Designing a minibinder against a bacterial acylphosphatase

How could a small helical protein cover a greasy patch while also satisfying the charges around it? That was the problem posed by this site on a bacterial acylphosphatase, where hydrophobic side chains lay among arginines, glutamates and exposed loop backbone. Burying nonpolar surface generally pays, but a polar group stripped of its water needs a new partner. All the structures and binding outcomes described here came from computation, and none was measured.

The target sequence: MNAPASVRATVYGRVQGVFFRAFVEERAQQLGLRGYVRNLPSGNVEVVAEGERERVEKLVEYLKMGPPAARVSRVETTWSEYTGNYSRFRVRY

The starting binder, 89 residues long: SKRRAYKKIVAEYDDAQDKEGEEAKRSIRKIVKKAKKLLKEIAKTGPKSKVRKARRAYRRLERAVRRNEDPEELFKALYKFTEALREAL

Predicted starting complex, target first:
Amino acid sequence: MNAPASVRATVYGRVQGVFFRAFVEERAQQLGLRGYVRNLPSGNVEVVAEGERERVEKLVEYLKMGPPAARVSRVETTWSEYTGNYSRFRVRY
Amino acid sequence: SKRRAYKKIVAEYDDAQDKEGEEAKRSIRKIVKKAKKLLKEIAKTGPKSKVRKARRAYRRLERAVRRNEDPEELFKALYKFTEALREAL
Repeated sequence: MNAPASVRATVYGRVQGVFFRAFVEERAQQLGLRGYVRNLPSGNVEVVAEGERERVEKLVEYLKMGPPAARVSRVETTWSEYTGNYSRFRVRY
Repeated sequence: SKRRAYKKIVAEYDDAQDKEGEEAKRSIRKIVKKAKKLLKEIAKTGPKSKVRKARRAYRRLERAVRRNEDPEELFKALYKFTEALREAL
């Protein structure tokens, strides 16, 4: 794996009830990334993604766009070292 | 309208993702019925190529349901069908 990376992202806006988790899961899996997406009690969405840096960066760009019904106002990211703690990408509670 | 029906399907899908096991499967089956109804309406006037894609996605989803696949696989197939429906609106 070249240039491994991990990101934790918080997605703000009208982002729950609009296919966001399914949208993220599909794209993360297509990119070969591991981690999870979940709804937060705040109304935001949390994403943790690990893999090649370039592919993780591409997922973050997808988060900024969101599915058609979403209105993303902000994406906050924290980058860290790749952990290898995830075997796949899943929707989580 | 077709767009309102689509938006309801999306909301119900998102709610169903918080469910597990047989509860998730029951919710998925209810959503499938509504999405099939929307496909029938879209097929009356929608672009032929988009309608064909949506029908193929429906058939794959229907097979997954009949095979009693895990909820994760059912959600994936339903998402692809629902995305194909939106493209055919």

The binder met the target mainly through two helices. Helix 1 lay against the target's loop from G17 to F19 and the nearby R21, while helix 4 ran past the target's F19 and along the helix bearing A22, F23, E26 and Q29. Each mutant was compared with the parent sequence, meaning the best design up to that point.

Mutant 1. Y79V changed a tyrosine in the binder's helix 4 that rested against target F19, A22, F23 and E26 and hydrogen-bonded to R27. The mutation was computed to be strongly unfavorable and was dropped. No reliable binding arrangement emerged. Valine, short and branched close to the backbone, probably could not span the surface that the ring had covered.

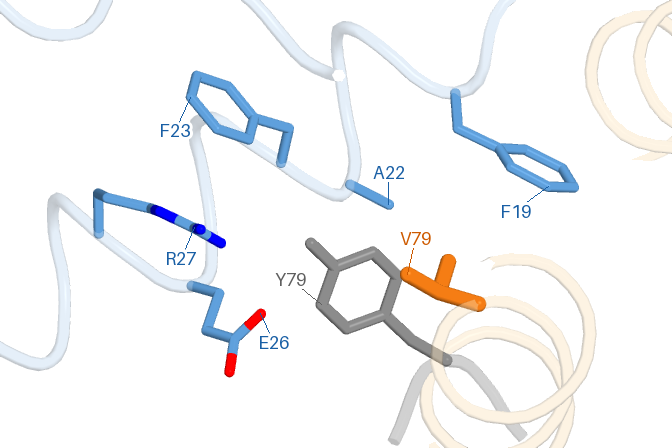
Y79V, with the old side chain in gray, the new one in orange, and target residues F19, A22, F23, E26 and R27 in blue. Only one of the repeated predictions is pictured each time, with dashes for its possible hydrogen bonds; the description keeps to bonds found in a majority of the models.

Mutant 2. Y79M offered the same patch around target F19 and F23 a longer, flexible side chain. This too was computed to be highly unfavorable, leaving the starting design as the parent sequence. Again the binder could not be placed with confidence. Hydrophobic character alone was apparently insufficient, which suggested a need for the tyrosine's flat ring, its hydroxyl, or both.

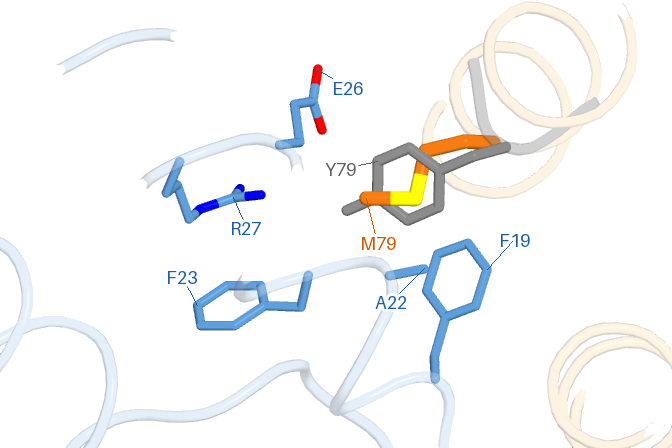
Y79M beside target residues F19, A22, F23, E26 and R27.

Mutant 3. V10R, in helix 1, put a long, charged side chain where valine had touched target V18 and F19. It was computed to be favorable and became part of the parent sequence. The arginine kept those contacts and reached target A69, while binder Y6 settled against target F19 and binder Q17 against target R21. The wider packing, likely helped by arginine's hydrocarbon stem, seemed to outweigh the cost of approaching the target's positive R14.

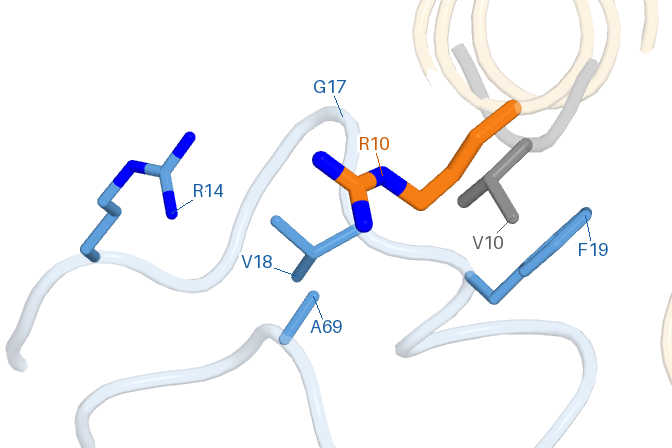
V10R with target residues R14, G17, V18, F19 and A69.

Mutant 4. Q17L replaced the helix 1 glutamine that now lay against target R21 and V91. The computed effect was strongly unfavorable, so glutamine stayed. Leucine still touched R21 but no longer reached V91. Its branched, nonpolar end may have fitted beside the target's arginine less well than a slender amide.

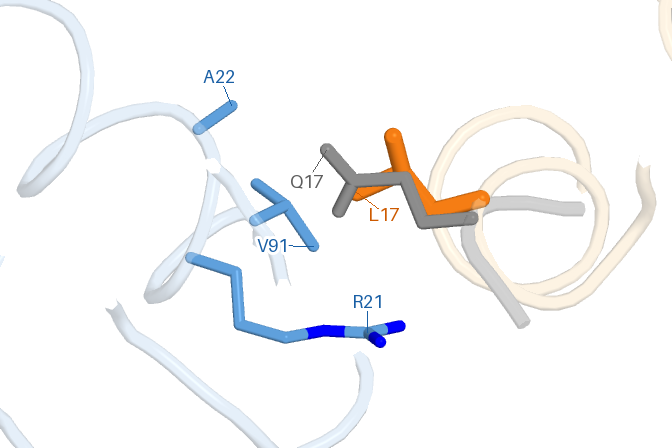
Q17L near target residues R21, A22 and V91.

Mutant 5. D18E lengthened by one carbon the helix 1 aspartate that formed a salt bridge with target R21. The change was computed to be unfavorable and was set aside. The bridge survived, and binder D14 gained a hydrogen bond to the backbone of target F19. However, binder Y6 left target F19, binder Q17 left target V91, and binder R10 moved away from target R14. Accommodating the longer acid plausibly shifted the helix.

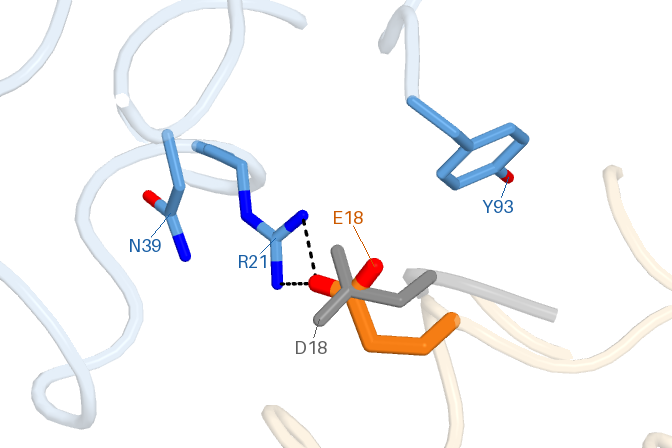
D18E with target residues R21, N39 and Y93.

Mutant 6. T82I enlarged a helix 4 threonine that sat against target F19. Computed to be markedly unfavorable, it was not kept. The prediction gave no dependable complex, so the reason remained a guess: there may have been too little room beside the phenylalanine for isoleucine.

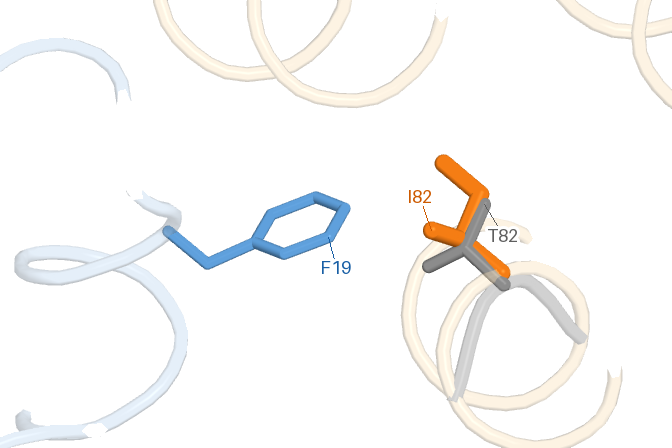
T82I laid onto the pose of the parent sequence, beside target F19.

Mutant 7. E83F placed an aromatic ring in helix 4. The glutamate had paired with target R27 in the starting design, but in the current parent sequence it only grazed target F19. The mutation was computed to be unfavorable, and glutamate remained. Phenylalanine found no lasting partner, and binder Y6 lost its contact with F19. The ring was probably left exposed, where a charged residue was more at home.

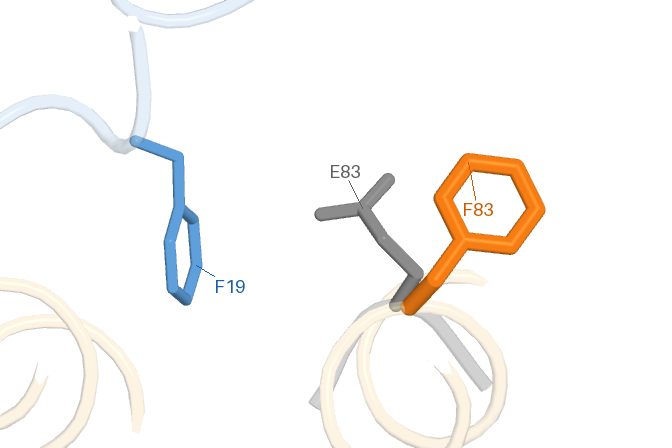
E83F and target residue F19.

Mutant 8. D14F replaced a helix 1 aspartate that touched target G17, hydrogen-bonded to its backbone and to target N39, and engaged target R21 through both a salt bridge and a backbone hydrogen bond. The result was computed to be strongly unfavorable, and the mutant was discarded. No trustworthy pose remained. A bulky ring with neither charge nor hydrogen-bond acceptors presumably could not serve this polar pocket.

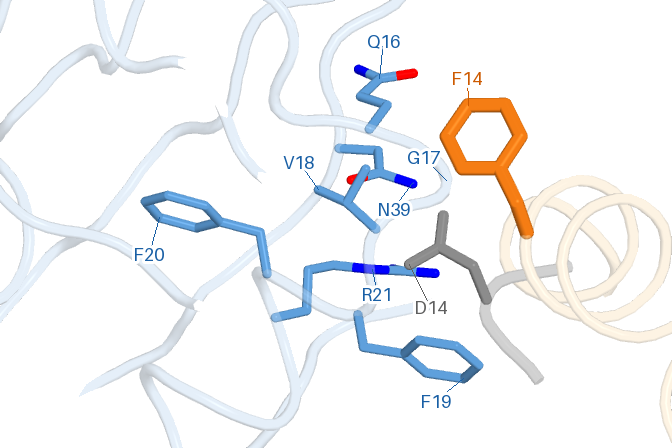
D14F among target residues Q16 through R21 and N39.

Mutant 9. A11I added bulk to a helix 1 alanine that only brushed target G17. This was computed to be strongly favorable, and the parent sequence became V10R+A11I. Isoleucine itself still made only glancing contact, but the neighboring binder R10 now packed against G17. The mutation may have steadied that arginine or its helix, although the contacts did not explain so large a gain.

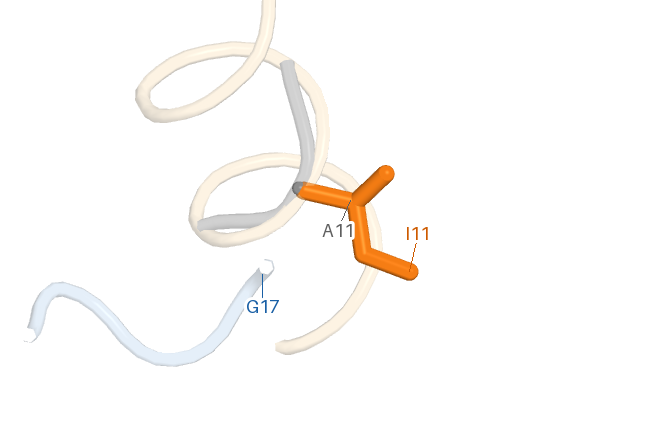
A11I next to target residue G17.

Mutant 10. R10V restored the original valine with I11 in place. The arginine had been lying across target G17, V18, F19 and A69 and hydrogen-bonding to the G17 backbone. The reversal was computed to be very unfavorable, so arginine was retained. Valine reached only V18 and F19. Binder Y6 also lost target F19, and binder Y79 lost target F23, while binder E83 drew away from the like charge of target E26. Arginine's reach appeared to help seat both helices.

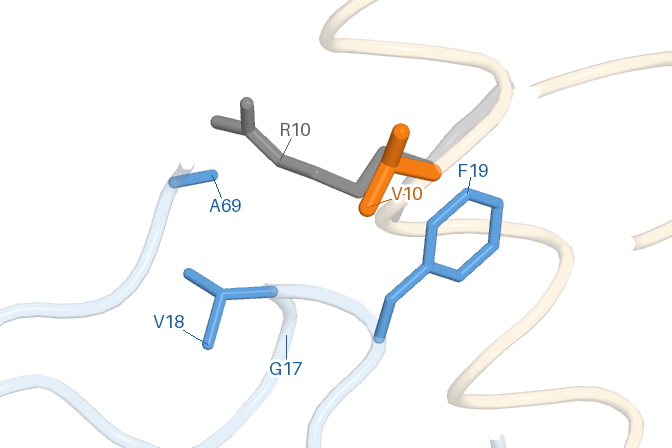
R10V with target residues G17, V18, F19 and A69.

Mutant 11. K80T removed a helix 4 lysine that formed a salt bridge with target E26. The computed outcome was unfavorable, and the parent sequence stood. Threonine made no persistent contact, and binder R10 stopped packing against target G17. Binder E72 gained a salt bridge with target R90, and binder E83 no longer sat near E26, but these changes apparently did not make up for the lost pairing.

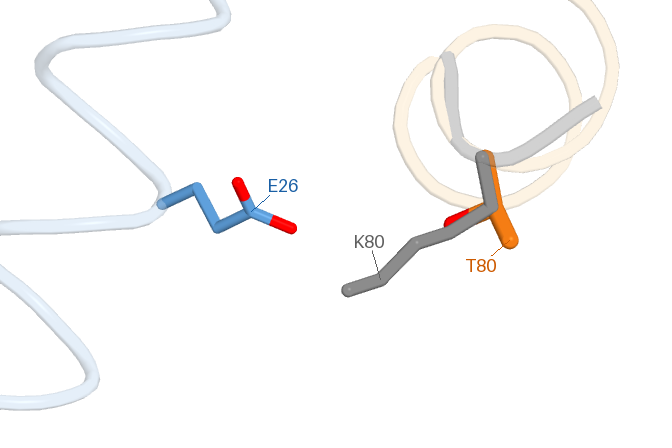
K80T and target residue E26.

Mutant 12. Y6W enlarged a helix 1 aromatic residue that leaned on target F19. Tryptophan was computed to be strongly unfavorable and was rejected. It still touched F19, yet binder R10 lost its packing with target G17, binder D14 its hydrogen bond to target N39, and binder Y79 its contact with target F23. The larger ring may have nudged the whole binder out of register.

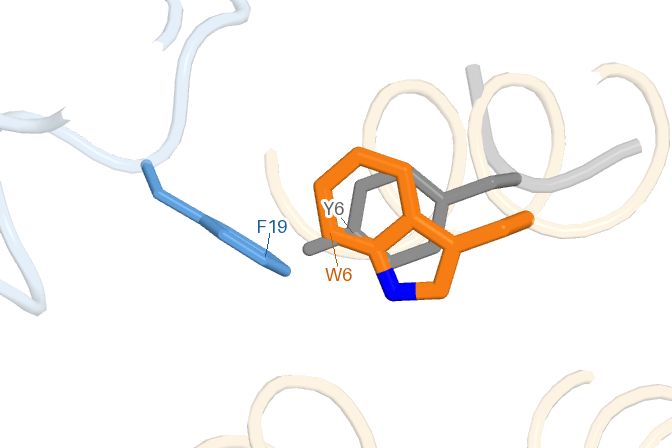
Y6W beside target residue F19.

Mutant 13. D18A trimmed away the binder carboxylate that paired with target R21. This was computed to be highly unfavorable, and aspartate stayed. Alanine touched target Y93, and binder E72 paired with target R90, but the bridge from position 18 was gone. So were the contacts of binder Y6, D14 and Q17 with target F19, N39 and R21, respectively. The aspartate seemed to help organize its surroundings.

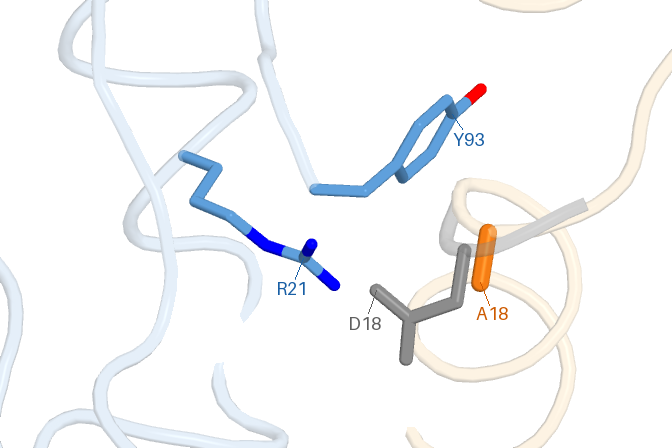
D18A with target residues R21 and Y93.

Mutant 14. D18L exchanged that same partner of target R21 for a nonpolar residue of similar shape. It was likewise computed to be strongly unfavorable and was dropped. Leucine lay against target V91, R92 and Y93, with a backbone hydrogen bond to Y93, and binder E72 again reached target R90. Meanwhile, binder R10 lost its packing with target G17, and binder D14 and Q17 lost target N39 and R21, respectively. New contacts at the target's tail were apparently a poor trade for the polar network.

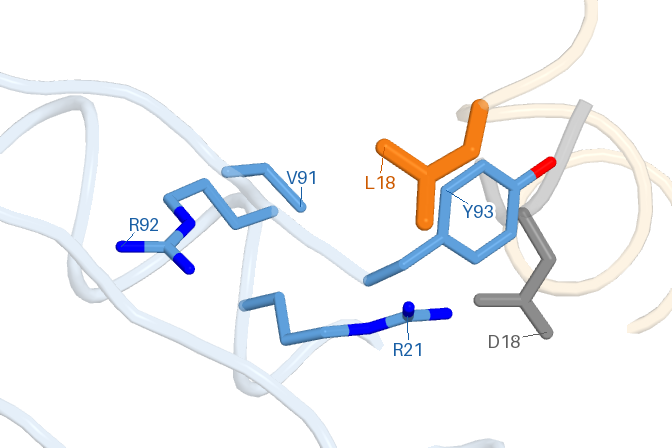
D18L with target residues R21, V91, R92 and Y93.

Mutant 15. D18F put an aromatic ring in place of the salt bridge to target R21. Once more the change was computed to be very unfavorable, and the parent sequence was unchanged. This time no convincing complex was predicted. Taken together, the mutants at this position suggested that both the negative charge and the short reach of aspartate mattered.

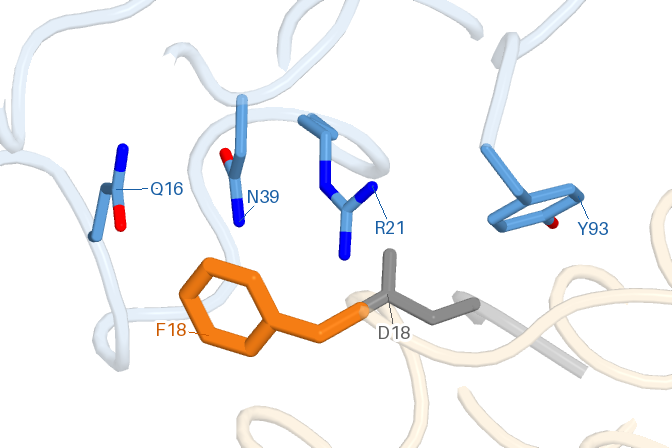
D18F near target residues Q16, R21, N39 and Y93.

Mutant 16. T82G removed the helix 4 side chain that rested on target F19. The mutation was computed to be favorable, making V10R+A11I+T82G the parent sequence. Glycine scarcely contacted F19, and binder R10 no longer packed against target G17, so the contacts offered no clear explanation. Glycine also usually destabilizes a helix. Given the isoleucine result, one reasonable inference was that F19 needed room here.

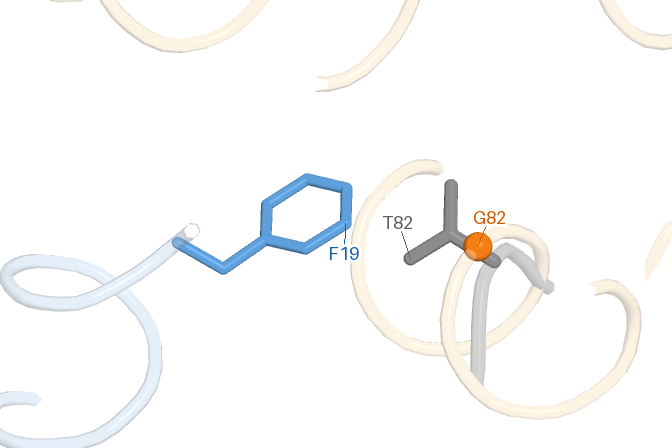
T82G beside target residue F19.

Mutant 17. Q17W introduced a large ring where the binder's glutamine met target R21 and V91. The substitution was computed to be strongly unfavorable and was not carried forward. Tryptophan touched the same residues, leaving the penalty unexplained by contacts alone. As with leucine, a more hydrophobic side chain of different shape may have been ill suited to this partly charged surface.

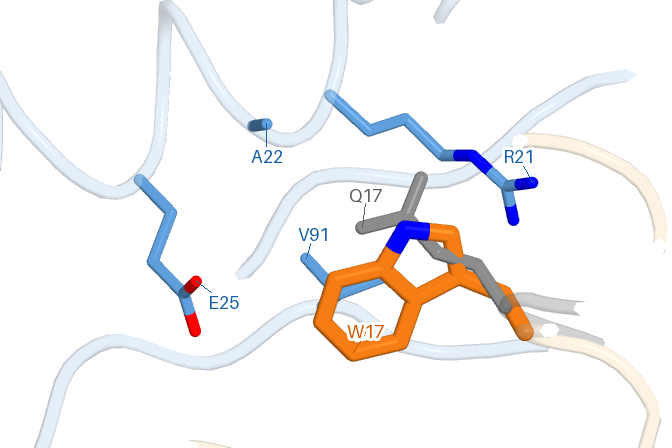
Q17W with target residues R21, A22, E25 and V91.

Mutant 18. R86Q took the charge off a helix 4 residue that lay against target P68. The effect was computed to be roughly neutral, and the parent sequence kept its arginine. Glutamine touched the proline as well, which suggested that this contact relied on the side chain's stem more than on its charge.

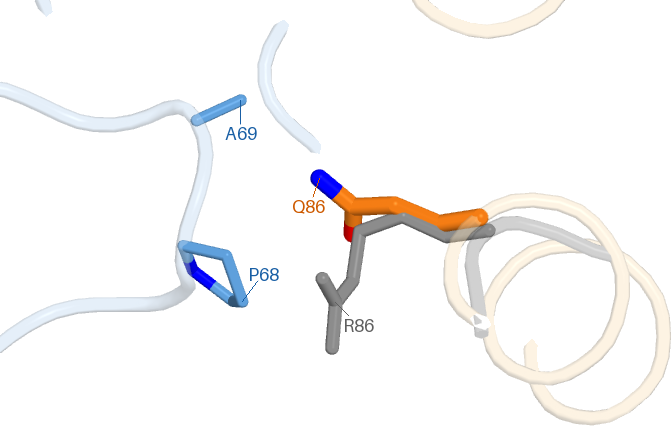
R86Q with target residues P68 and A69.

Mutant 19. K76R swapped one positive residue for another in helix 4, where lysine hydrogen-bonded to target Q29. Computed to make little difference, it was not adopted. Arginine bonded to the same glutamine, so either long donor seemed able to do the job.

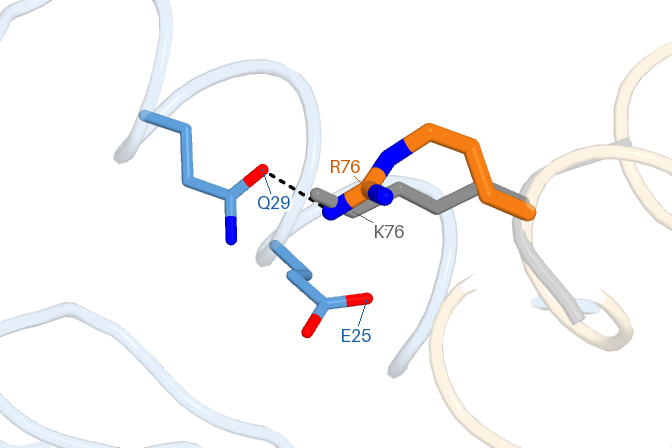
K76R near target residues E25 and Q29.

The best design overall was V10R+A11I+T82G. Its predicted binding was far more favorable than that of the starting design, and its interface was modelled with confidence.

The final sequence: SKRRAYKKIRIEYDDAQDKEGEEAKRSIRKIVKKAKKLLKEIAKTGPKSKVRKARRAYRRLERAVRRNEDPEELFKALYKFGEALREAL

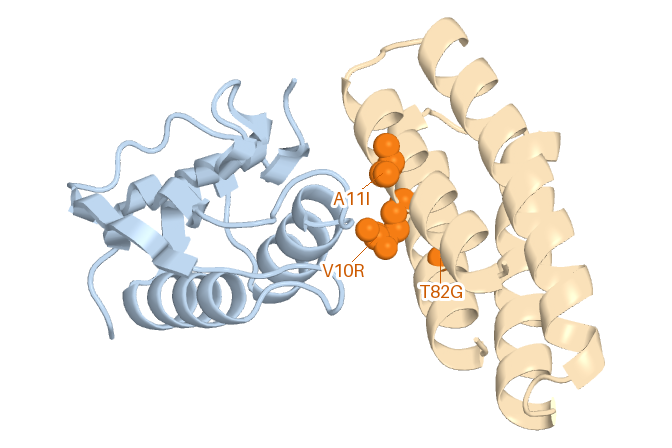
The final complex, with the target in pale blue, the binder in pale orange, and the side chains changed by V10R+A11I+T82G as orange spheres.

So what did this target want from a binder? On the polar side, the predictions favored short acids at binder positions 14 and 18, both paired with target R21, with D14 also bonding to target N39 and the G17 backbone. Glutamine suited binder position 17 alongside them. Every hydrophobic replacement tried in this cluster was heavily penalized, even when it made new contacts, and a longer acid at 18 also lost ground.

Around target F19, the predictions favored a particular size at each position. Binder position 79 called for tyrosine's broad ring over valine or methionine, position 6 for tyrosine over tryptophan, and position 82 for glycine over anything bulkier that was tried. Binder Y13 also covered target F19 and A22, although it was never varied. Along the target's loop, the preferred pair was a long arginine at binder position 10 and an isoleucine at 11, the latter apparently acting indirectly.

Toward the edge, the predictions favored lysine at binder position 80 opposite target E26 and glutamate over an aromatic ring at 83. They tolerated lysine or arginine at 76 and arginine or glutamine at 86. Above all, they argued against crowding the target's F19, giving up the ring at binder position 79, or trading the polar partners of target R21 for hydrophobic surface.